# Fitting a helical minibinder to a coronavirus NendoU domain

How can one helix suit a surface that is both oily and charged? That is the problem at this site on the NendoU domain of replicase polyprotein 1ab from murine coronavirus. Its helices and strands present nonpolar and aromatic side chains, with acidic residues close by. A binder must shield the former from water without leaving the latter buried and unpaired.

Target sequence: APRSEMEKDFMDLDEDVFIAKYSLQDYAFEHVVYGSFNQKIIGGLHLLIGLARRQQKSNLVIQEFVPYDSSIHSYFITDENSGSSKSVCTVIDLLLDDFVDIVKSLNLNCVSKVVNVNVDFKDFQFMLWCNEEKVMTFYP

Starting minibinder, 77 residues: MSKSVKQELIKKYILAQLIYQQFRKGRISREEMERRLRKVVERMKDEEAKELFREYLEENGLEILLETFNKFLKENQ

Predicted complex (target, then binder):
């Protein structure tokens, strides 16, 4: 399927439907891309498209941002439902399609270890946290 | 500028960045980028908000988006 179709699906479909459609159950998409909003905890949201989806579909308020450089911004966000706030780092240059390709291409044999992932832009290396051969988080 | 206006501005900036991301990676044409950007900014009326949006684009080196935004401002005068 065309890669533009994945972006549209991500914005339109419910989270569980999207994950099943693209076979992403073993990757930490809930945290990294959709974000975690349980019991006053905000986490993840490291891709720009995930942030945009949350602004469209929920009471997420971005109170300020700091454009750190051309590739990474820091956003101070508040979840109005819970009242929790946190700064998140978001990778500006990483498309959803490319992120999916990267994580599926990784041959990880992880048992709760840190794995540096070198993604295809400049000299940034991402920290990848794994637990029991599953990507737990991914951030710049 | 009111808090709600600034929040809407940041929302529009994020959408503009997504559009530019697609263009920069070769997923959409310049014409399609311009069409989508127009939809994001077409109801922006607050002059302070327009100036801050331009500043965001300039400070981040988004010259193609800045050029496009300036074109839209001229069309709406």
């Amino acid at each position: 399927a065309p890669r533009s179709e994945m972006e549209k699906d991500f914005m339109d479909l419910d989270e569980d439907v999207f994950i099943a459609k693209y076979s992403l159950q073993d990757y930490a998409f809930e945290h990294v891309v959709y974000g975690s909003f349980n019991q006053k905890i905000i986490g993840g949201l490291h891709l720009l498209i995930g942030l945009a989806r949350r602004q469209q579909k929920s009471n997420l308020v971005i109170q300020e941002f700091v454009p750190y450089d051309s590739s990474i911004h820091s956003y101070f966000i508040t979840d109005e439902n819970s009242g929790s706030s946190k700064s998140v780092c978001t990778v500006i240059d990483l498309l959803l399609d490319d992120f999916v390709d990267i994580v599926k291409s990784l041959n990880l044999n992880c048992v709760s270890k840190v794995v540096n992932v070198n993604v295809d832009f400049k000299d940034f290396q991402f920290m990848l946290w794994c637990n029991e051969e599953k990507v737990m988080t991914f951030y710049p | 500028m009111s808090k709600s206006v600034k929040q809407e501005l940041i929302k529009k900036y994020i959408l503009a960045q997504l559009i530019y991301q697609q263009f920069r990676k070769g997923r959409i044409s310049r014409e399609e980028m311009e069409r989508r950007l127009r939809k994001v900014v077409e109801r922006m009326k607050d002059e302070e908000a327009k100036e801050l949006f331009r500043e965001y684009l300039e400070e981040n080196g988004l010259e193609i988006l800045l050029e496009t935004f300036n074109k839209f401002l001229k069309e709406n005068q």

The binder meets the target mainly through its first helix. All structures and binding effects described here are computed, and none is measured. Each round mutates the parent sequence, meaning the best design so far, and is judged against it.

## 1. Lys11→Arg

Binder Lys11, in helix 1, rests against target Gln55. Lys11→Arg is predicted to render the binder less effective at binding, and the parent sequence stays. The mutant cannot be placed reliably on the target, so no contacts are available to explain the cost of a swap that keeps the positive charge.

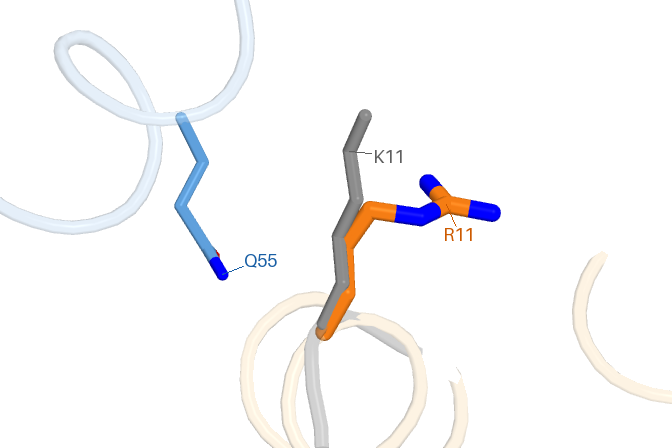
Lys11→Arg beside target Gln55, with the old side chain in gray, the new one in orange and the target in blue. The close-ups each come from a single predicted structure, whose polar contacts are dashed; the discussion ignores those that don't recur across predictions.

## 2. Gln17→Tyr

Binder Gln17, farther along helix 1, only grazes target Leu48, His73 and Ile92. Should Gln17→Tyr be made, recognition of the target is expected to deteriorate slightly, so it is not kept. The bound arrangement is again uncertain. A rigid ring may be harder to accommodate than a flexible amide, but that is conjecture.

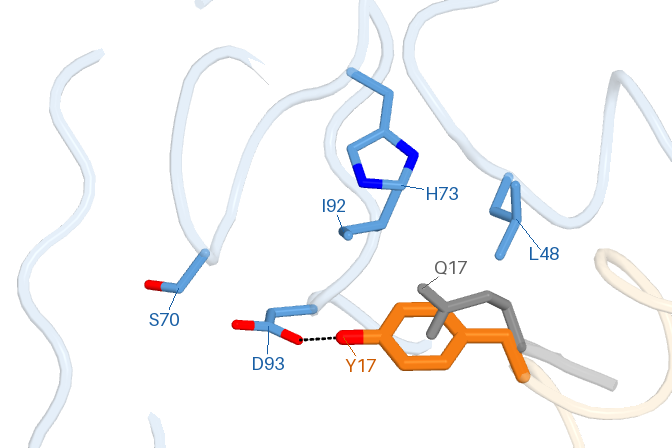
Gln17→Tyr with target Leu48, Ser70, His73, Ile92 and Asp93.

## 3. Ile14→Leu/Gln22→Met

In helix 1, binder Ile14 sits among target Leu48, Leu51, Ala52, Ile62 and Tyr75, while binder Gln22 hydrogen-bonds to target Glu7. On this prediction, Ile14→Leu/Gln22→Met would make binding much stronger, and the double mutant becomes the parent sequence.

Leu14 touches target Leu48, Leu51 and Ala52, and Met22 lies against target Glu7 and Leu95. Nearby, binder Gln17 settles onto target Ile92, binder Gln21 shifts its contacts toward target Asp93, and binder Arg24 loses its salt bridge to that aspartate. Methionine may help by covering nonpolar surface, but the mutations arrive together and neither can be credited alone.

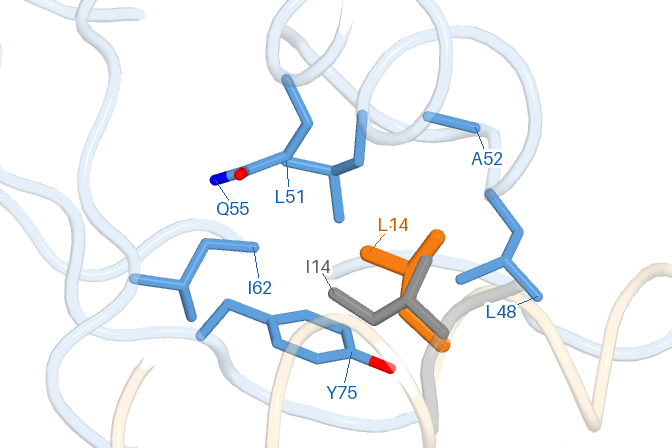
Ile14→Leu with target Leu48, Leu51, Ala52, Gln55, Ile62 and Tyr75.

## 4. Lys11→Arg

In the new parent sequence, binder Lys11 still leans on target Gln55. This time Lys11→Arg appears to have essentially no effect on predicted binding, and lysine stays. Arginine makes the same contact, as suits another long, basic side chain. The contrast with round 1 suggests that a mutation's cost depends on the sequence around it.

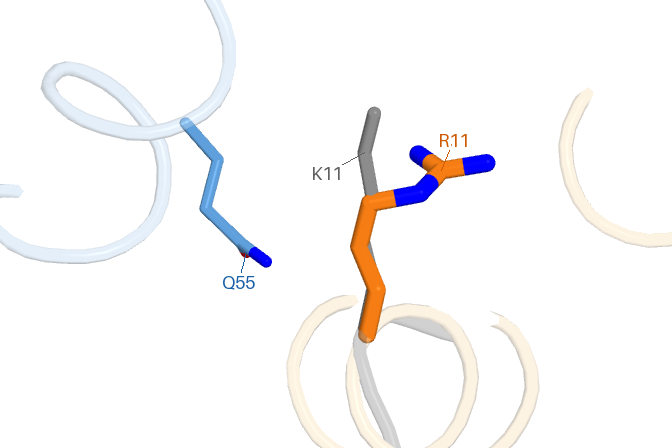
Lys11→Arg next to target Gln55.

## 5. Leu14→Val

Binder Leu14 contacts the nonpolar patch formed by target Leu48, Leu51 and Ala52. With Leu14→Val, predicted binding improves, and valine enters the parent sequence.

Val14 touches target Leu51, Ala52, Gln55 and Tyr75. Valine is shorter than leucine and generally less favorable in a helix, so the gain probably comes from fit. A compact side chain may let the helix seat more comfortably.

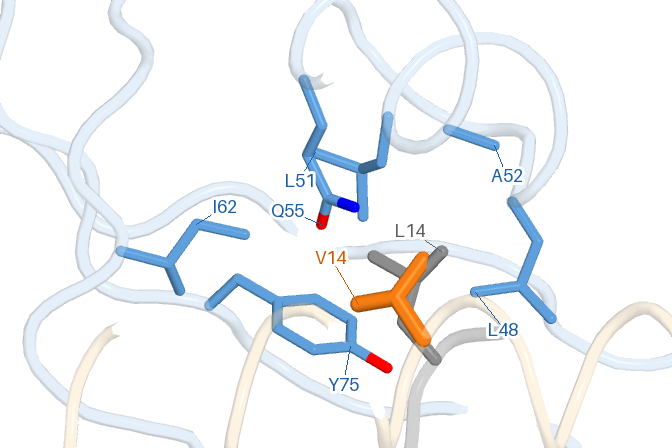
Leu14→Val among target Leu48, Leu51, Ala52, Gln55, Ile62 and Tyr75.

## 6. Lys11→Ser/Tyr56→Trp

Binder Lys11 now makes a backbone hydrogen bond with target Gln55 as well as resting on it. Binder Tyr56, in helix 3, lies against target Phe65. With Lys11→Ser/Tyr56→Trp, the modelled binder appears to bind about as tightly, and neither mutation is kept.

Ser11 preserves the backbone bond and adds another hydrogen bond to Gln55, while Trp56 maintains the aromatic contact. Binder Val14 loses touch with target Leu51 and Ala52. Both replacements may be adequate substitutes, or their effects may cancel.

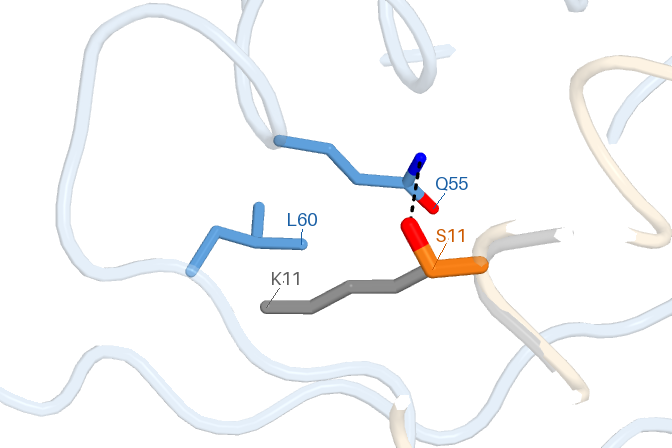
Lys11→Ser with target Gln55 and Leu60.

## 7. Lys25→Arg/Arg36→Tyr

Binder Lys25, in helix 1, forms salt bridges with target Asp98 and Asp120, touches target Leu95 and hydrogen-bonds to the backbone of target Asp93. Binder Arg36, in helix 2, pairs with target Glu7. Lys25→Arg/Arg36→Tyr is predicted to render binding far weaker, and the pair is discarded.

Arg25 retains the lysine's interactions, whereas Tyr36 gives up the salt bridge and merely brushes target Lys8. Binder Gln7, Tyr13 and Gln17 also lose contacts. The missing charge pair is the likeliest cause, although this round alone cannot separate the mutations.

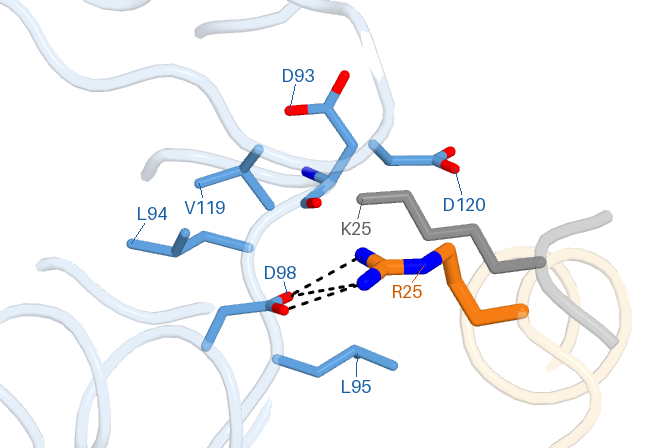
Lys25→Arg with target Asp93, Leu95, Asp98 and Asp120.

## 8. Val14→His

Binder Val14 nestles among target Leu51, Ala52, Gln55 and Tyr75. Should Val14→His be made, recognition is predicted to deteriorate sharply, so valine stays. No trustworthy bound arrangement emerges. Histidine is larger and more polar, and it plausibly crowds the patch or buries ring nitrogens without hydrogen-bond partners.

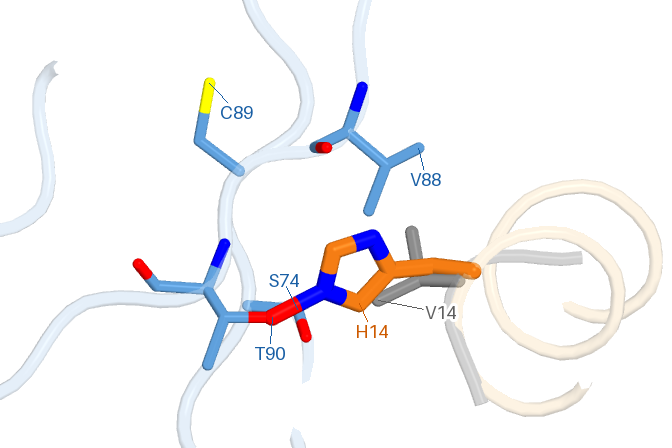
Val14→His, with the old binder laid onto the new pose, near target Ser74, Val88, Cys89 and Thr90.

## 9. Gln17→Met

Binder Gln17 now lies against target Leu48 and Ile92, both nonpolar. On this prediction, Gln17→Met would make binding weaker, and the parent sequence stands.

Met17 reaches the same residues, but binder Val14 loses target Leu51 and Gln55, and binder Ile10 loses target Glu64. Methionine seems to find no new partner while perhaps disturbing how the helix sits.

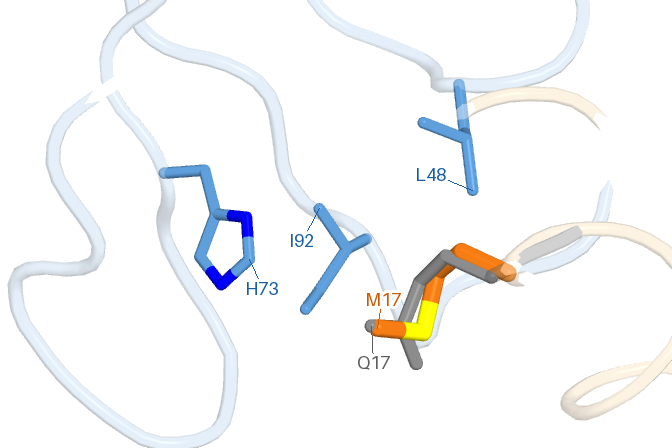
Gln17→Met with target Leu48, His73 and Ile92.

## 10. Gln17→Ile

The same binder glutamine, touching target Leu48 and Ile92, is exchanged for a branched hydrocarbon. Gln17→Ile appears to impair predicted binding and is not carried forward.

Ile17 keeps both contacts, but binder Val14 again parts from target Leu51 and Gln55, and binder Leu18 leaves target Leu48. Contacts gained elsewhere apparently do not compensate. Since tyrosine, methionine and isoleucine all fall short, glutamine's combination of flexibility and a polar tip may matter here, despite its nonpolar neighbors.

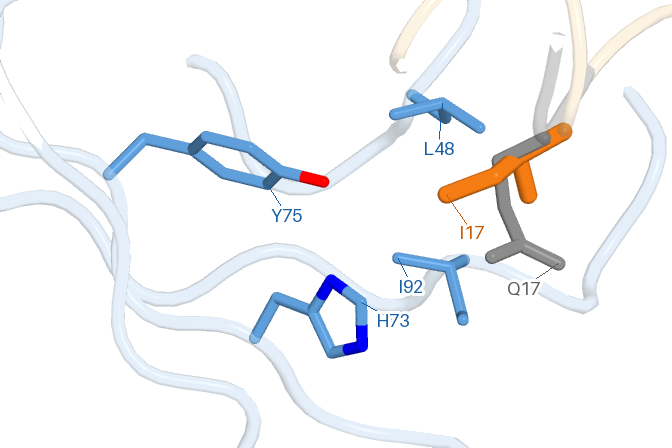
Gln17→Ile with target Leu48, His73, Tyr75 and Ile92.

## 11. Lys11→Asn

Binder Lys11 holds target Gln55 through close contact and a backbone hydrogen bond. In the case of Lys11→Asn, predicted binding suffers greatly, and lysine is retained.

Asn11 still touches Gln55 and hydrogen-bonds to it, but the backbone bond is gone. Binder Val14 and Gln17 lose contacts, and binder Arg27 approaches the similarly charged target Arg3. Asparagine is a poor helix former and may distort the local geometry, though these changes do not clearly account for so large a loss.

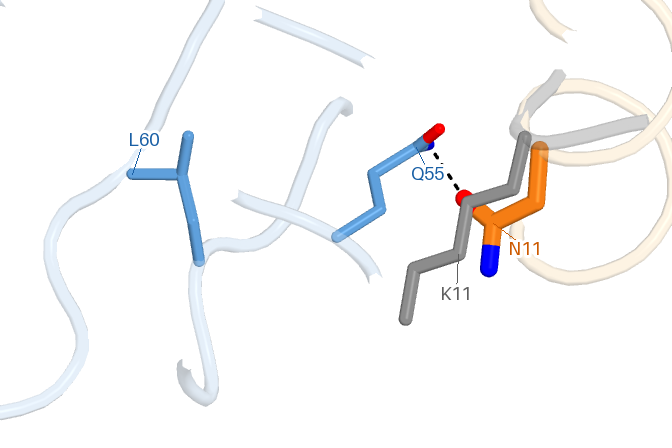
Lys11→Asn with target Gln55 and Leu60.

## 12. Lys25→Arg

Binder Lys25 bridges target Asp98 and Asp120, rests on target Leu95 and bonds to the backbone of target Asp93. With Lys25→Arg alone, the binder is predicted to bind slightly more tightly, and arginine joins the parent sequence.

Arg25 loses the bond to Asp93 but keeps the other interactions and lies against Asp120, which also gains a salt bridge from binder Arg24. Arginine's broad charged group may suit this acidic cluster. Because round 7 starts from the same parent sequence, its large loss now points to Arg36→Tyr.

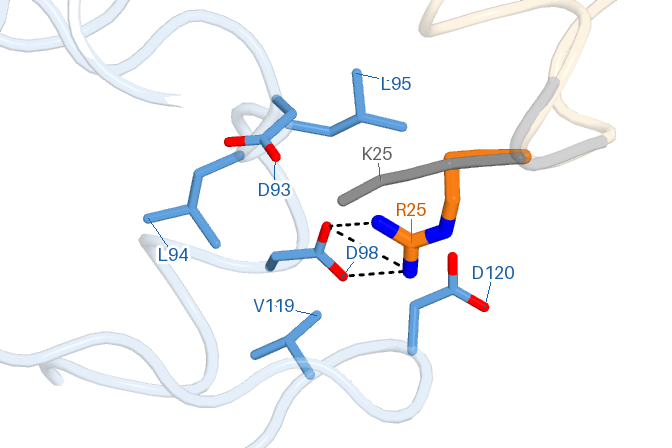
Lys25→Arg beside target Asp93, Leu95, Asp98 and Asp120.

## 13. Arg27→Ile

Binder Arg27, in the loop after helix 1, touches target Leu95 and forms salt bridges with target Asp97 and Asp98, but also sits near the positive target Arg3. Arg27→Ile renders predicted binding neither appreciably stronger nor weaker, and arginine stays.

Ile27 lies against target Arg3, Ser4 and Leu95, which may offset the lost salt bridges. Repulsion is not eliminated, since binder Arg25 now comes close to target Arg3.

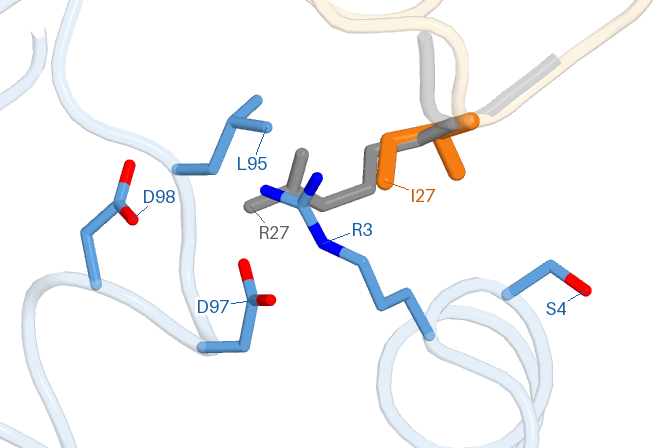
Arg27→Ile with target Arg3, Ser4, Leu95, Asp97 and Asp98.

## 14. Lys11→Tyr

Binder Lys11 still has its contact and backbone hydrogen bond with target Gln55. Should Lys11→Tyr be made, recognition is expected to deteriorate, so the parent sequence is unchanged.

Tyr11 covers target Ala52 and Gln55 but lacks the backbone bond, and binder Val14 and Leu18 lose contacts. Asparagine also forfeits that bond, whereas serine keeps it, so it may mark a well-seated helix in designs carrying Val14.

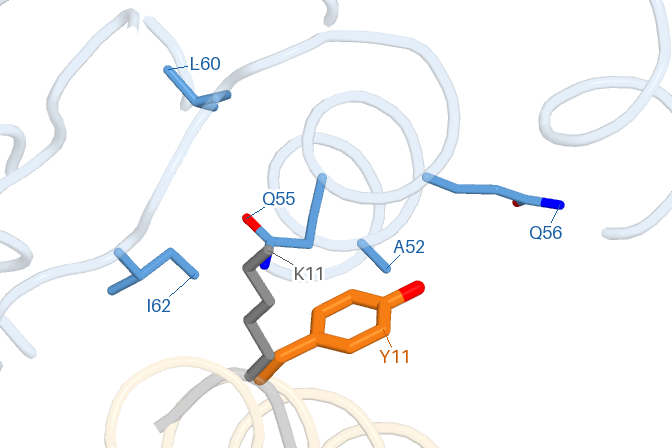
Lys11→Tyr with target Ala52, Gln55, Gln56, Leu60 and Ile62.

## 15. Gln21→Asn/Arg24→His

In helix 1, binder Gln21 touches target Ile92 and Asp93, and binder Arg24 pairs with target Asp120. On this prediction, Gln21→Asn/Arg24→His would leave binding about the same, and neither mutation is adopted.

Asn21 hydrogen-bonds to the backbone of Ile92, while His24 finds no lasting partner on the target. The new bond may balance the lost salt bridge, or that bridge may contribute little.

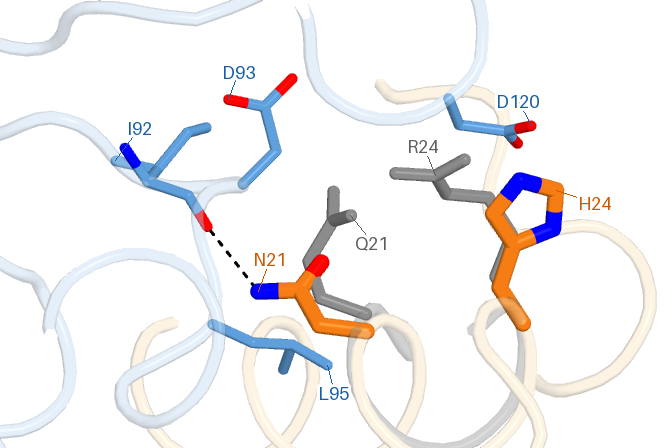
Gln21→Asn/Arg24→His with target Ile92, Asp93, Leu95 and Asp120.

## 16. Gln7→Val

Binder Gln7, early in helix 1, rests against target Val61. Gln7→Val appears to have little or no effect on computed binding, and glutamine stays. Val7 touches the same residue, which suggests that this contact does not require an amide.

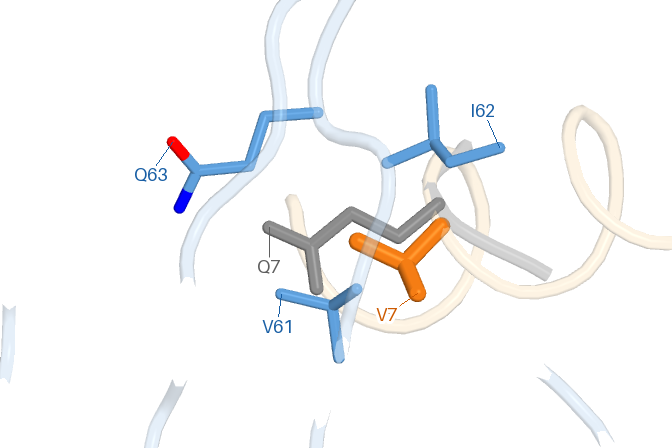
Gln7→Val with target Val61, Ile62 and Gln63.

## What this target wants from a binder

The best design is the parent sequence established in round 12: MSKSVKQELIKKYVLAQLIYQMFRRGRISREEMERRLRKVVERMKDEEAKELFREYLEENGLEILLETFNKFLKENQ

It differs from the start by Ile14→Val/Gln22→Met/Lys25→Arg. Its predicted binding is far better, and its interface is modelled with confidence.

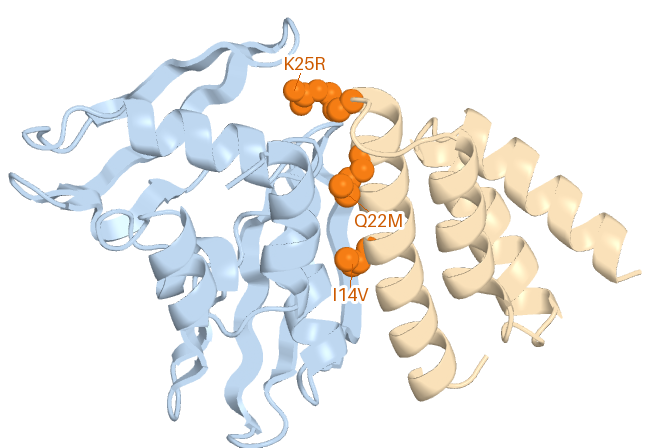
The whole final complex, with the target in pale blue, the binder in pale orange and the side chains that differ from the start as orange spheres.

The predictions favor a helix with a compact nonpolar residue at binder position 14, facing target Leu48, Leu51, Ala52 and Tyr75. Valine does better there than leucine. Binder Ile10 and Leu18 extend this surface, while binder Tyr13 and Tyr56 meet target Phe65. Methionine is favored at binder position 22, although its contribution is never isolated.

Toward the acidic residues, the predictions favor positive charge: binder Arg25, slightly preferred to lysine, for target Asp98 and Asp120, and binder Arg36 for target Glu7. They also favor keeping glutamine at binder position 17 and a residue such as lysine at position 11 that preserves the backbone bond with target Gln55. Binder positions 7, 21, 24, 27 and 56 tolerate the replacements tried, some only tested in pairs.

On the binder, the predictions argue against histidine at position 14, asparagine or tyrosine at 11, more hydrophobic side chains at 17, and trading the charge at 36 for a tyrosine ring.